# Exploring a minibinder interface on archaeal ribonuclease P protein component 1

The surface we looked at lay on ribonuclease P protein component 1, from Archaea. It ran across a pair of strands bearing methionine, isoleucine and arginine side chains, and was bordered by polar loops and short helices. An 81-residue minibinder covered it, mainly with its second helix and fourth strand.

The target sequence: MSMNREVLVGSDAKVIGSSNPSDVGIKGTIVDETAHMLDIEDENGTIRRIIKKNVILEIDGVHVDGMTILGRSENRIKNRIKLKRR

The starting binder: HETAAEFYRRLGRRLQREDGDLSFFVEFEEEPDGLIFEVWVRYADGTVEPIDEMLFPEPISAREAEDLFEAAVLDYLEEQQ

Structure prediction before any mutation:
Amino acid sequence: MSMNREVLVGSDAKVIGSSNPSDVGIKGTIVDETAHMLDIEDENGTIRRIIKKNVILEIDGVHVDGMTILGRSENRIKNRIKLKRR
Amino acid sequence: HETAAEFYRRLGRRLQREDGDLSFFVEFEEEPDGLIFEVWVRYADGTVEPIDEMLFPEPISAREAEDLFEAAVLDYLEEQQ
């Protein structure tokens, strides 16, 4: 695998293939990562969540099968991104 | 197309699953500008707490909700090891 955790968060990403058609075309900056998911912030500031195993990504011009980057987050989902709940 | 929130409301039950002594379930909060998708865990003693929260600018399908729920539960379970 050509990517690591540090390269993922902060990298530009685009979903170029997915078993979930709604994912295709999502693009922006990876702002968070869990073992199974990535958060991508688009140009409007909207955070889109995708499931790694379902997607093929283009990250900084490199095609990455999401299955190859499973289990790479040290950040707990409970550390919260911009979304917080009552 | 029926949204996840509409589907589970029509079904009369939550998107949920059991794993040993733990129960996991989803709450949908529909807002004018989006959908809040909350994943909760219920412990054997009956207490509950949130384990994931997601905001979507548009409704999601039941299939999408089910995939996201599974991923969130798996993330939680792996973090407990």

At the outset, the binder's L68 and A71 rested on the target's I51, while its M54 and A71 rested on the target's M37. Around this greasy centre, binder D52 formed a salt bridge with target R49, binder E64 hydrogen-bonded to target N20, and binder D75 met the target loop of T34, A35 and H36.

All structures and changes in binding were computed, and none was checked by experiment. Each variant carried one swap in the binder and was compared with the parent sequence, meaning the best design up to that point.

## 1. L68S

With L68S, in the second helix, predicted binding was essentially unchanged. Leucine had leaned on the target's I51, whereas the small, polar serine only grazed it, and the binder shifted its position. That rearrangement may have offset the lost hydrophobic contact. The parent sequence stayed as it was.

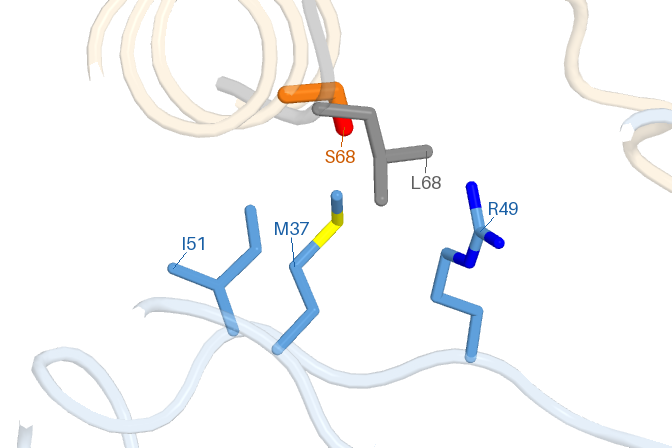
L68S beside target M37, R49 and I51, with the old side chain gray, the new one orange and target residues blue. The close-ups each come from a single predicted structure, whose polar contacts are dashed; the text follows the consensus of the predictions, so the two can differ.

## 2. E64H

The E64H variant was predicted to bind far more tightly. Glutamate, earlier in the same helix, had hydrogen-bonded to the target's N20. Histidine lay against that asparagine instead, and the binder settled differently. A flat, largely neutral ring plausibly suited this polar edge better than a negative charge, particularly with the target's D23 nearby. H64 entered the parent sequence.

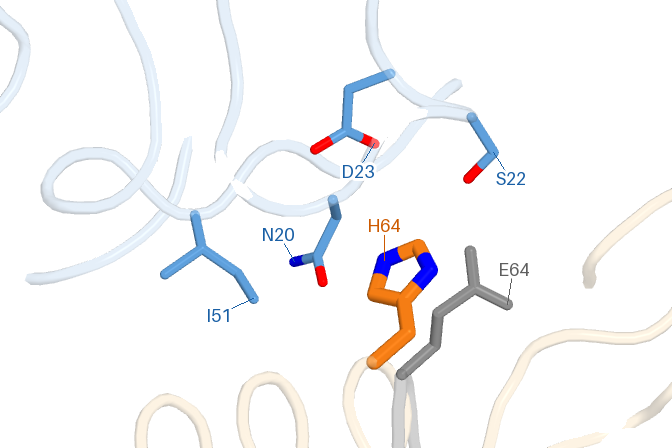
E64H with target N20, S22, D23 and I51.

## 3. D75I

D75I gave a much poorer predicted binder. Toward the end of the second helix, aspartate had hydrogen-bonded to the target's T34 and H36 and to the backbone of A35 and H36. With isoleucine, the binder could no longer be placed reliably. A hydrocarbon side chain cannot accept hydrogen bonds, so this loop probably lost an anchoring partner. We kept D75.

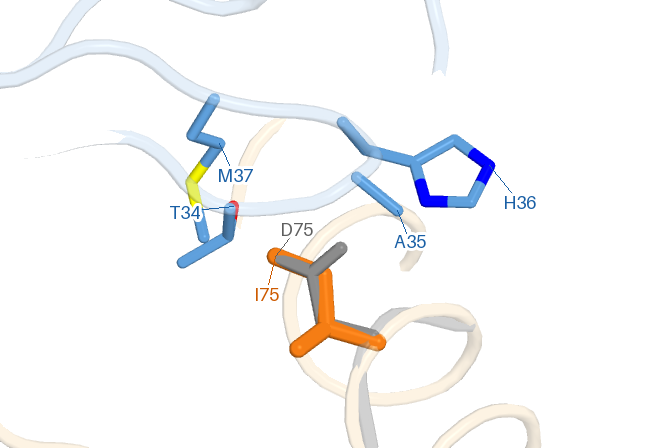
D75I laid onto the earlier design's pose, with target T34, A35, H36 and M37.

## 4. L55F

L55F, on the fourth strand, was expected to help binding. Both leucine and phenylalanine merely brushed the target's I47, and elsewhere the binder's E78 lost its hydrogen bond and packing with target H36. These contacts did not explain the gain, though the larger ring might have steadied the strand. F55 was carried forward alongside H64.

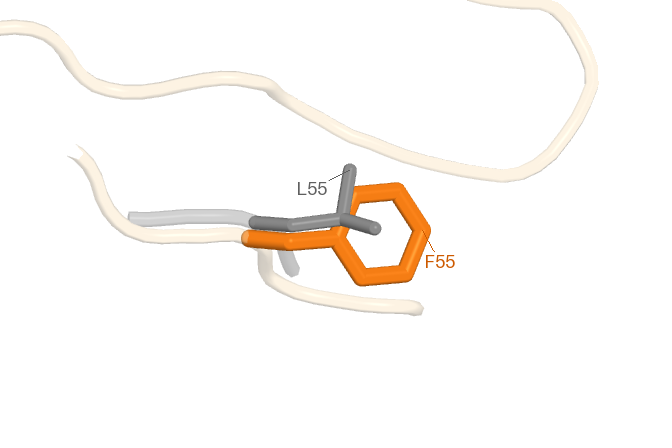
L55F, with no target residue close enough to be drawn.

## 5. D67E

D67E made no real difference to predicted binding. Aspartate in the second helix had hydrogen-bonded to the target's N54, and the longer glutamate reached N20 as well. The added bond may have been offset by the cost of ordering a more flexible side chain. The parent sequence retained D67.

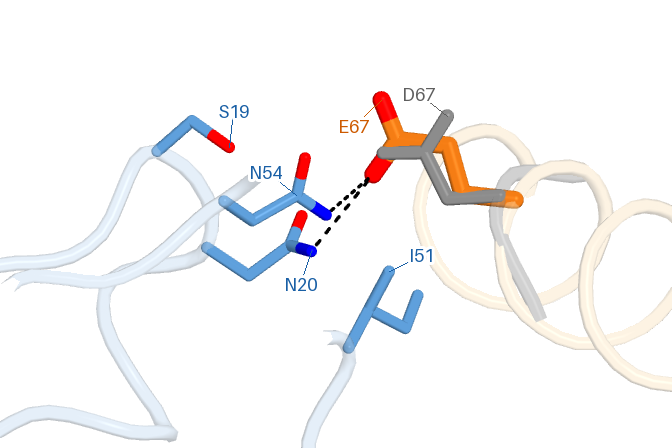
D67E among target S19, N20, I51 and N54.

## 6. S61P

The S61P variant was predicted to bind much more weakly. Neither residue made lasting contact with the target from this loop, so the interface offered no direct explanation. Serine just ahead of a helix often caps its first turn, which proline cannot do, and the swap may have disturbed the second helix. Serine stayed.

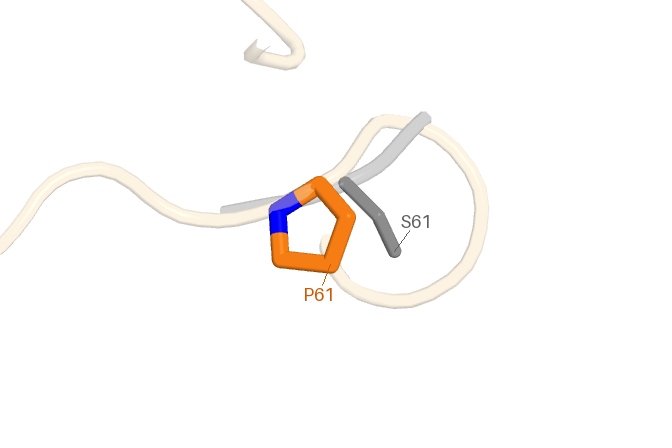
S61P, with no target residue near enough to appear.

## 7. E53R

E53R left predicted binding about where it had been. On the fourth strand, glutamate had only skimmed the target's R49, and arginine found no regular partner. The binder's E78 recovered its hydrogen bond to target H36. Tolerance of a full charge reversal suggested that side chain 53 contributed little, and the swap was not adopted.

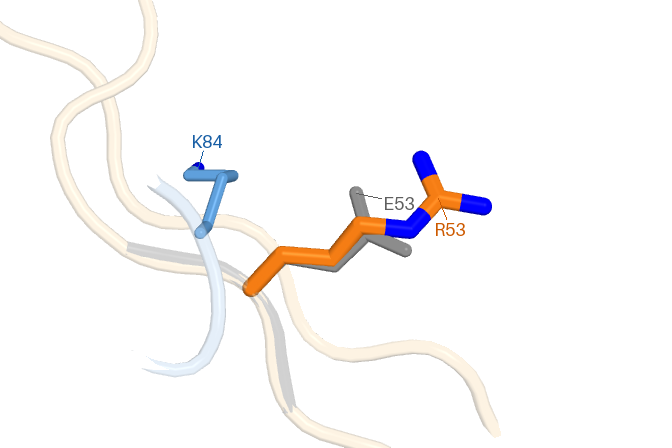
E53R near target K84, with the old binder laid onto the new pose.

## 8. L68F

L68F was a poorer predicted binder than the parent sequence. Phenylalanine kept leucine's contact with the target's I51 and extended to R49. The binder moved, and its H64 gained a hydrogen bond to target N20. Despite these additions, the ring was perhaps too bulky for the centre of the interface. Leucine remained.

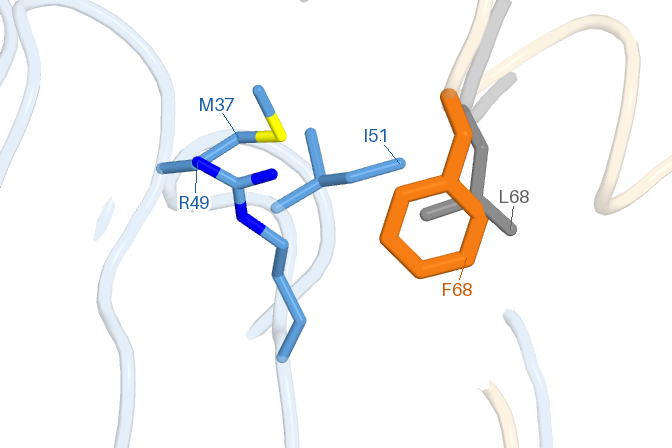
L68F facing target M37, R49 and I51.

## 9. F56L

For F56L, the prediction was little or no change in binding. Phenylalanine on the fourth strand had lain against the target's R49. Leucine made no persistent contact, and the binder's M54 also came away from target M37. The aromatic contact with arginine therefore seemed dispensable, but the parent sequence was left unchanged.

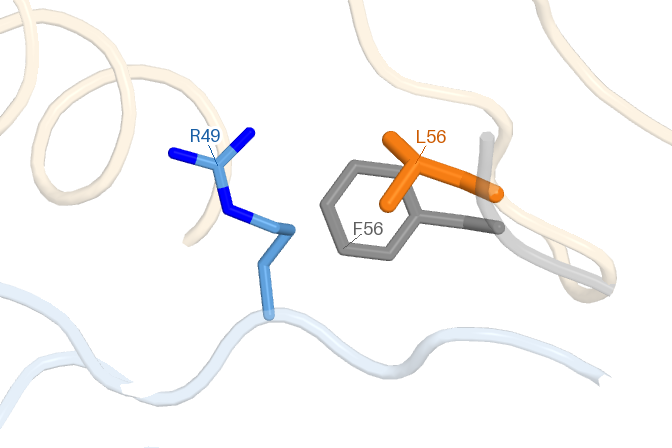
F56L next to target R49.

## 10. D67H

D67H was expected to hurt binding badly. Histidine hydrogen-bonded to the target's N54 just as aspartate had, so that contact did not account for the loss. Because glutamate had been tolerated here, the likely issue was either the missing negative charge, in the neighbourhood of the target's K53, or the shape of the ring. D67 was kept.

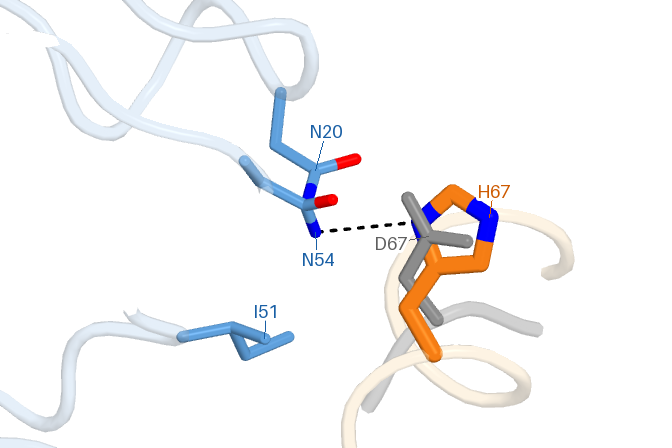
D67H with target N20, I51 and N54.

## 11. F56N

The F56N variant was a better predicted binder. Asparagine gave up phenylalanine's contact with the target's R49 and only lightly touched R48, while the binder's A71 regained its packing against target I51. Leucine had also lost the R49 contact, without benefit, so removing the ring was apparently not enough. A small polar residue may have suited this arginine-rich edge and let the helix sit closer. N56 joined H64 and F55 in the parent sequence.

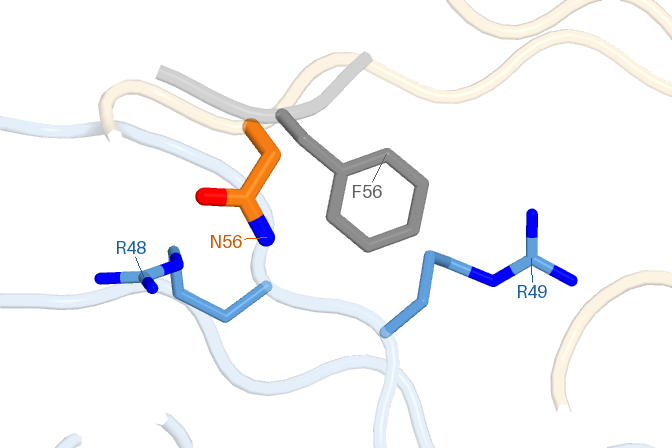
F56N beside target R48 and R49.

## 12. L68F

Made in the updated parent sequence, L68F was again predicted to bind more weakly. This time the ring left the target's I51 for M37 and R49, and the backbone of binder E53 gained a hydrogen bond to R49. Meanwhile, binder M54, P57 and H64 lost their respective contacts with target M37, T46 and S22. Crowding at the centre would fit both phenylalanine results, as well as the earlier tolerance of serine. L68 stayed.

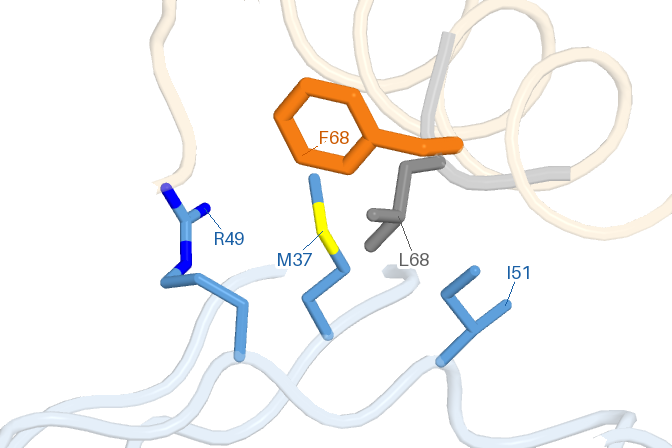
L68F in the updated binder, with target M37, R49 and I51.

## 13. E18R

E18R, on the first strand, was expected to hurt binding. Neither side chain engaged the target consistently, yet binder M54 lost its packing with target M37, and binder H64 its hydrogen bond to target S22. The cause was unclear, and might have involved the binder's own fold or its overall charge. The swap was dropped.

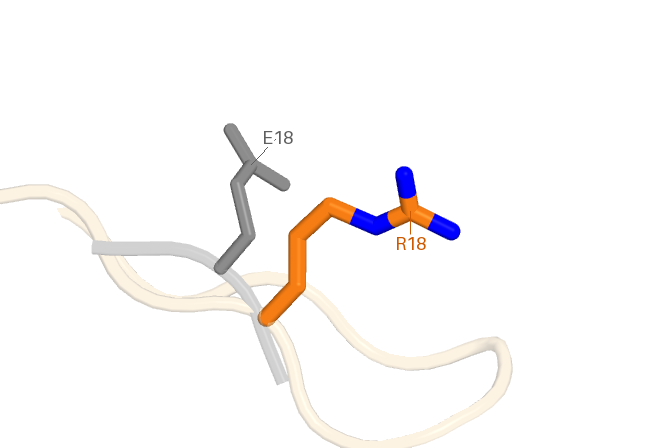
E18R, with no target residue within drawing range.

## 14. D52S

D52S produced a far poorer predicted binder. Aspartate on the fourth strand had formed a salt bridge with the target's R49, and serine offered only a hydrogen bond. The contacts of binder M54, P57 and H64 with target M37, T46 and S22 disappeared too. A neutral hydroxyl was apparently no substitute for a negative charge opposite this arginine. We retained D52.

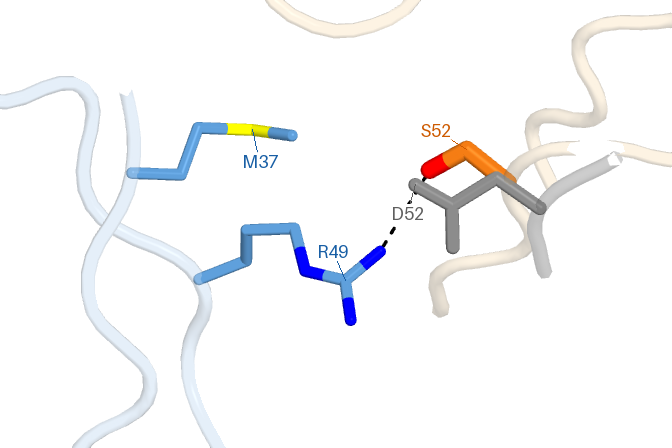
D52S opposite target R49, with M37 also shown.

## 15. D75H

With D75H, the binder was predicted to bind far more weakly. Aspartate had hydrogen-bonded to the target's T34 and the backbone of A35 and H36, whereas the histidine variant had no dependable placement on the target. Together with the isoleucine result, this suggested that polarity alone was insufficient. A compact carboxylate, able to accept bonds from neighbouring backbone amides, seemed to be what fitted. D75 remained.

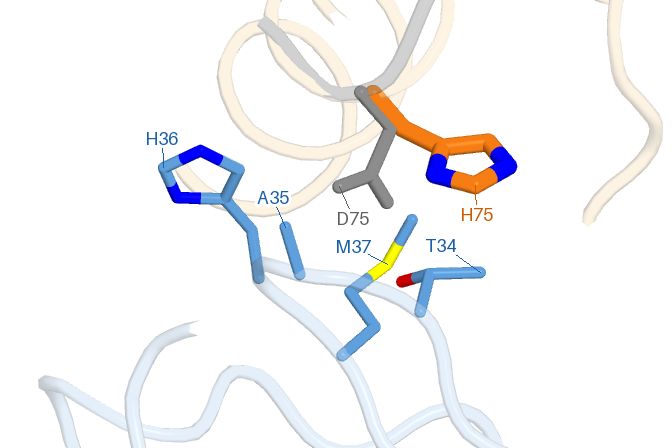
D75H laid onto the earlier design's pose, beside target T34, A35, H36 and M37.

## 16. E70W

The E70W variant was predicted to bind more weakly. Glutamate in the second helix had formed a salt bridge with the target's K53, and tryptophan established no stable contact in its place. The swap probably traded a useful charge pair for an exposed hydrophobic ring. E70 was kept.

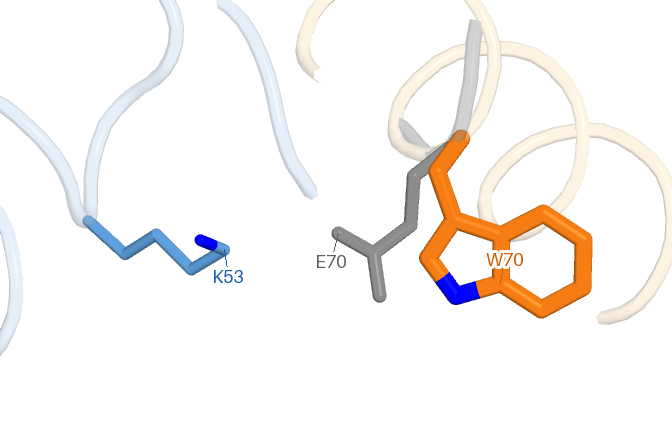
E70W near target K53.

## The resulting design and what the target favored

The best design overall carried E64H+L55F+F56N. It was predicted to bind far more tightly than the starting binder, with a confidently modelled interface.

Its sequence: HETAAEFYRRLGRRLQREDGDLSFFVEFEEEPDGLIFEVWVRYADGTVEPIDEMFNPEPISARHAEDLFEAAVLDYLEEQQ

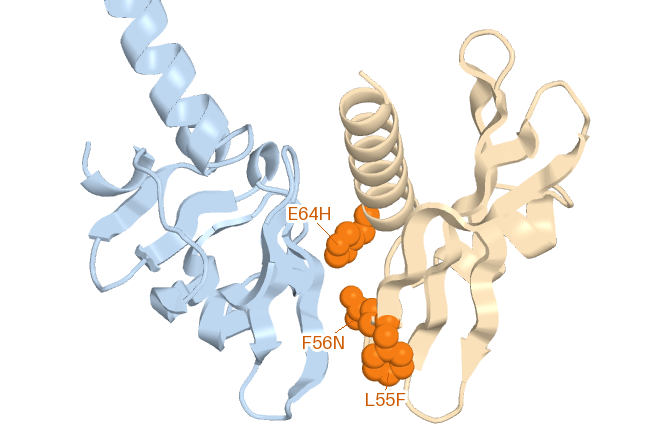
The whole final complex, with the target pale blue, the binder pale orange and side chains that differ from the start as orange spheres.

The predictions favored a hydrophobic centre of modest bulk. Binder M54, L68 and A71 covered the target's M37 and I51, and position 68 tolerated serine but fared worse with phenylalanine.

Around that centre, they favored acidic side chains on the binder: D75 for the target's T34 to H36 loop, D52 for R49, E70 for K53, and aspartate or glutamate at 67 for N20 and N54. At the edges, they preferred histidine at binder position 64, against target N20 and S22, and phenylalanine at 55, which finally rested on target T46. Position 56, near the target's arginines, did best with a small, polar asparagine.

The swaps to avoid, by these predictions, were those that removed the acids at binder positions 52, 67, 70 or 75, or crowded position 68. Proline at 61 and arginine at 18 were also disfavored, although neither position held a steady contact with the target.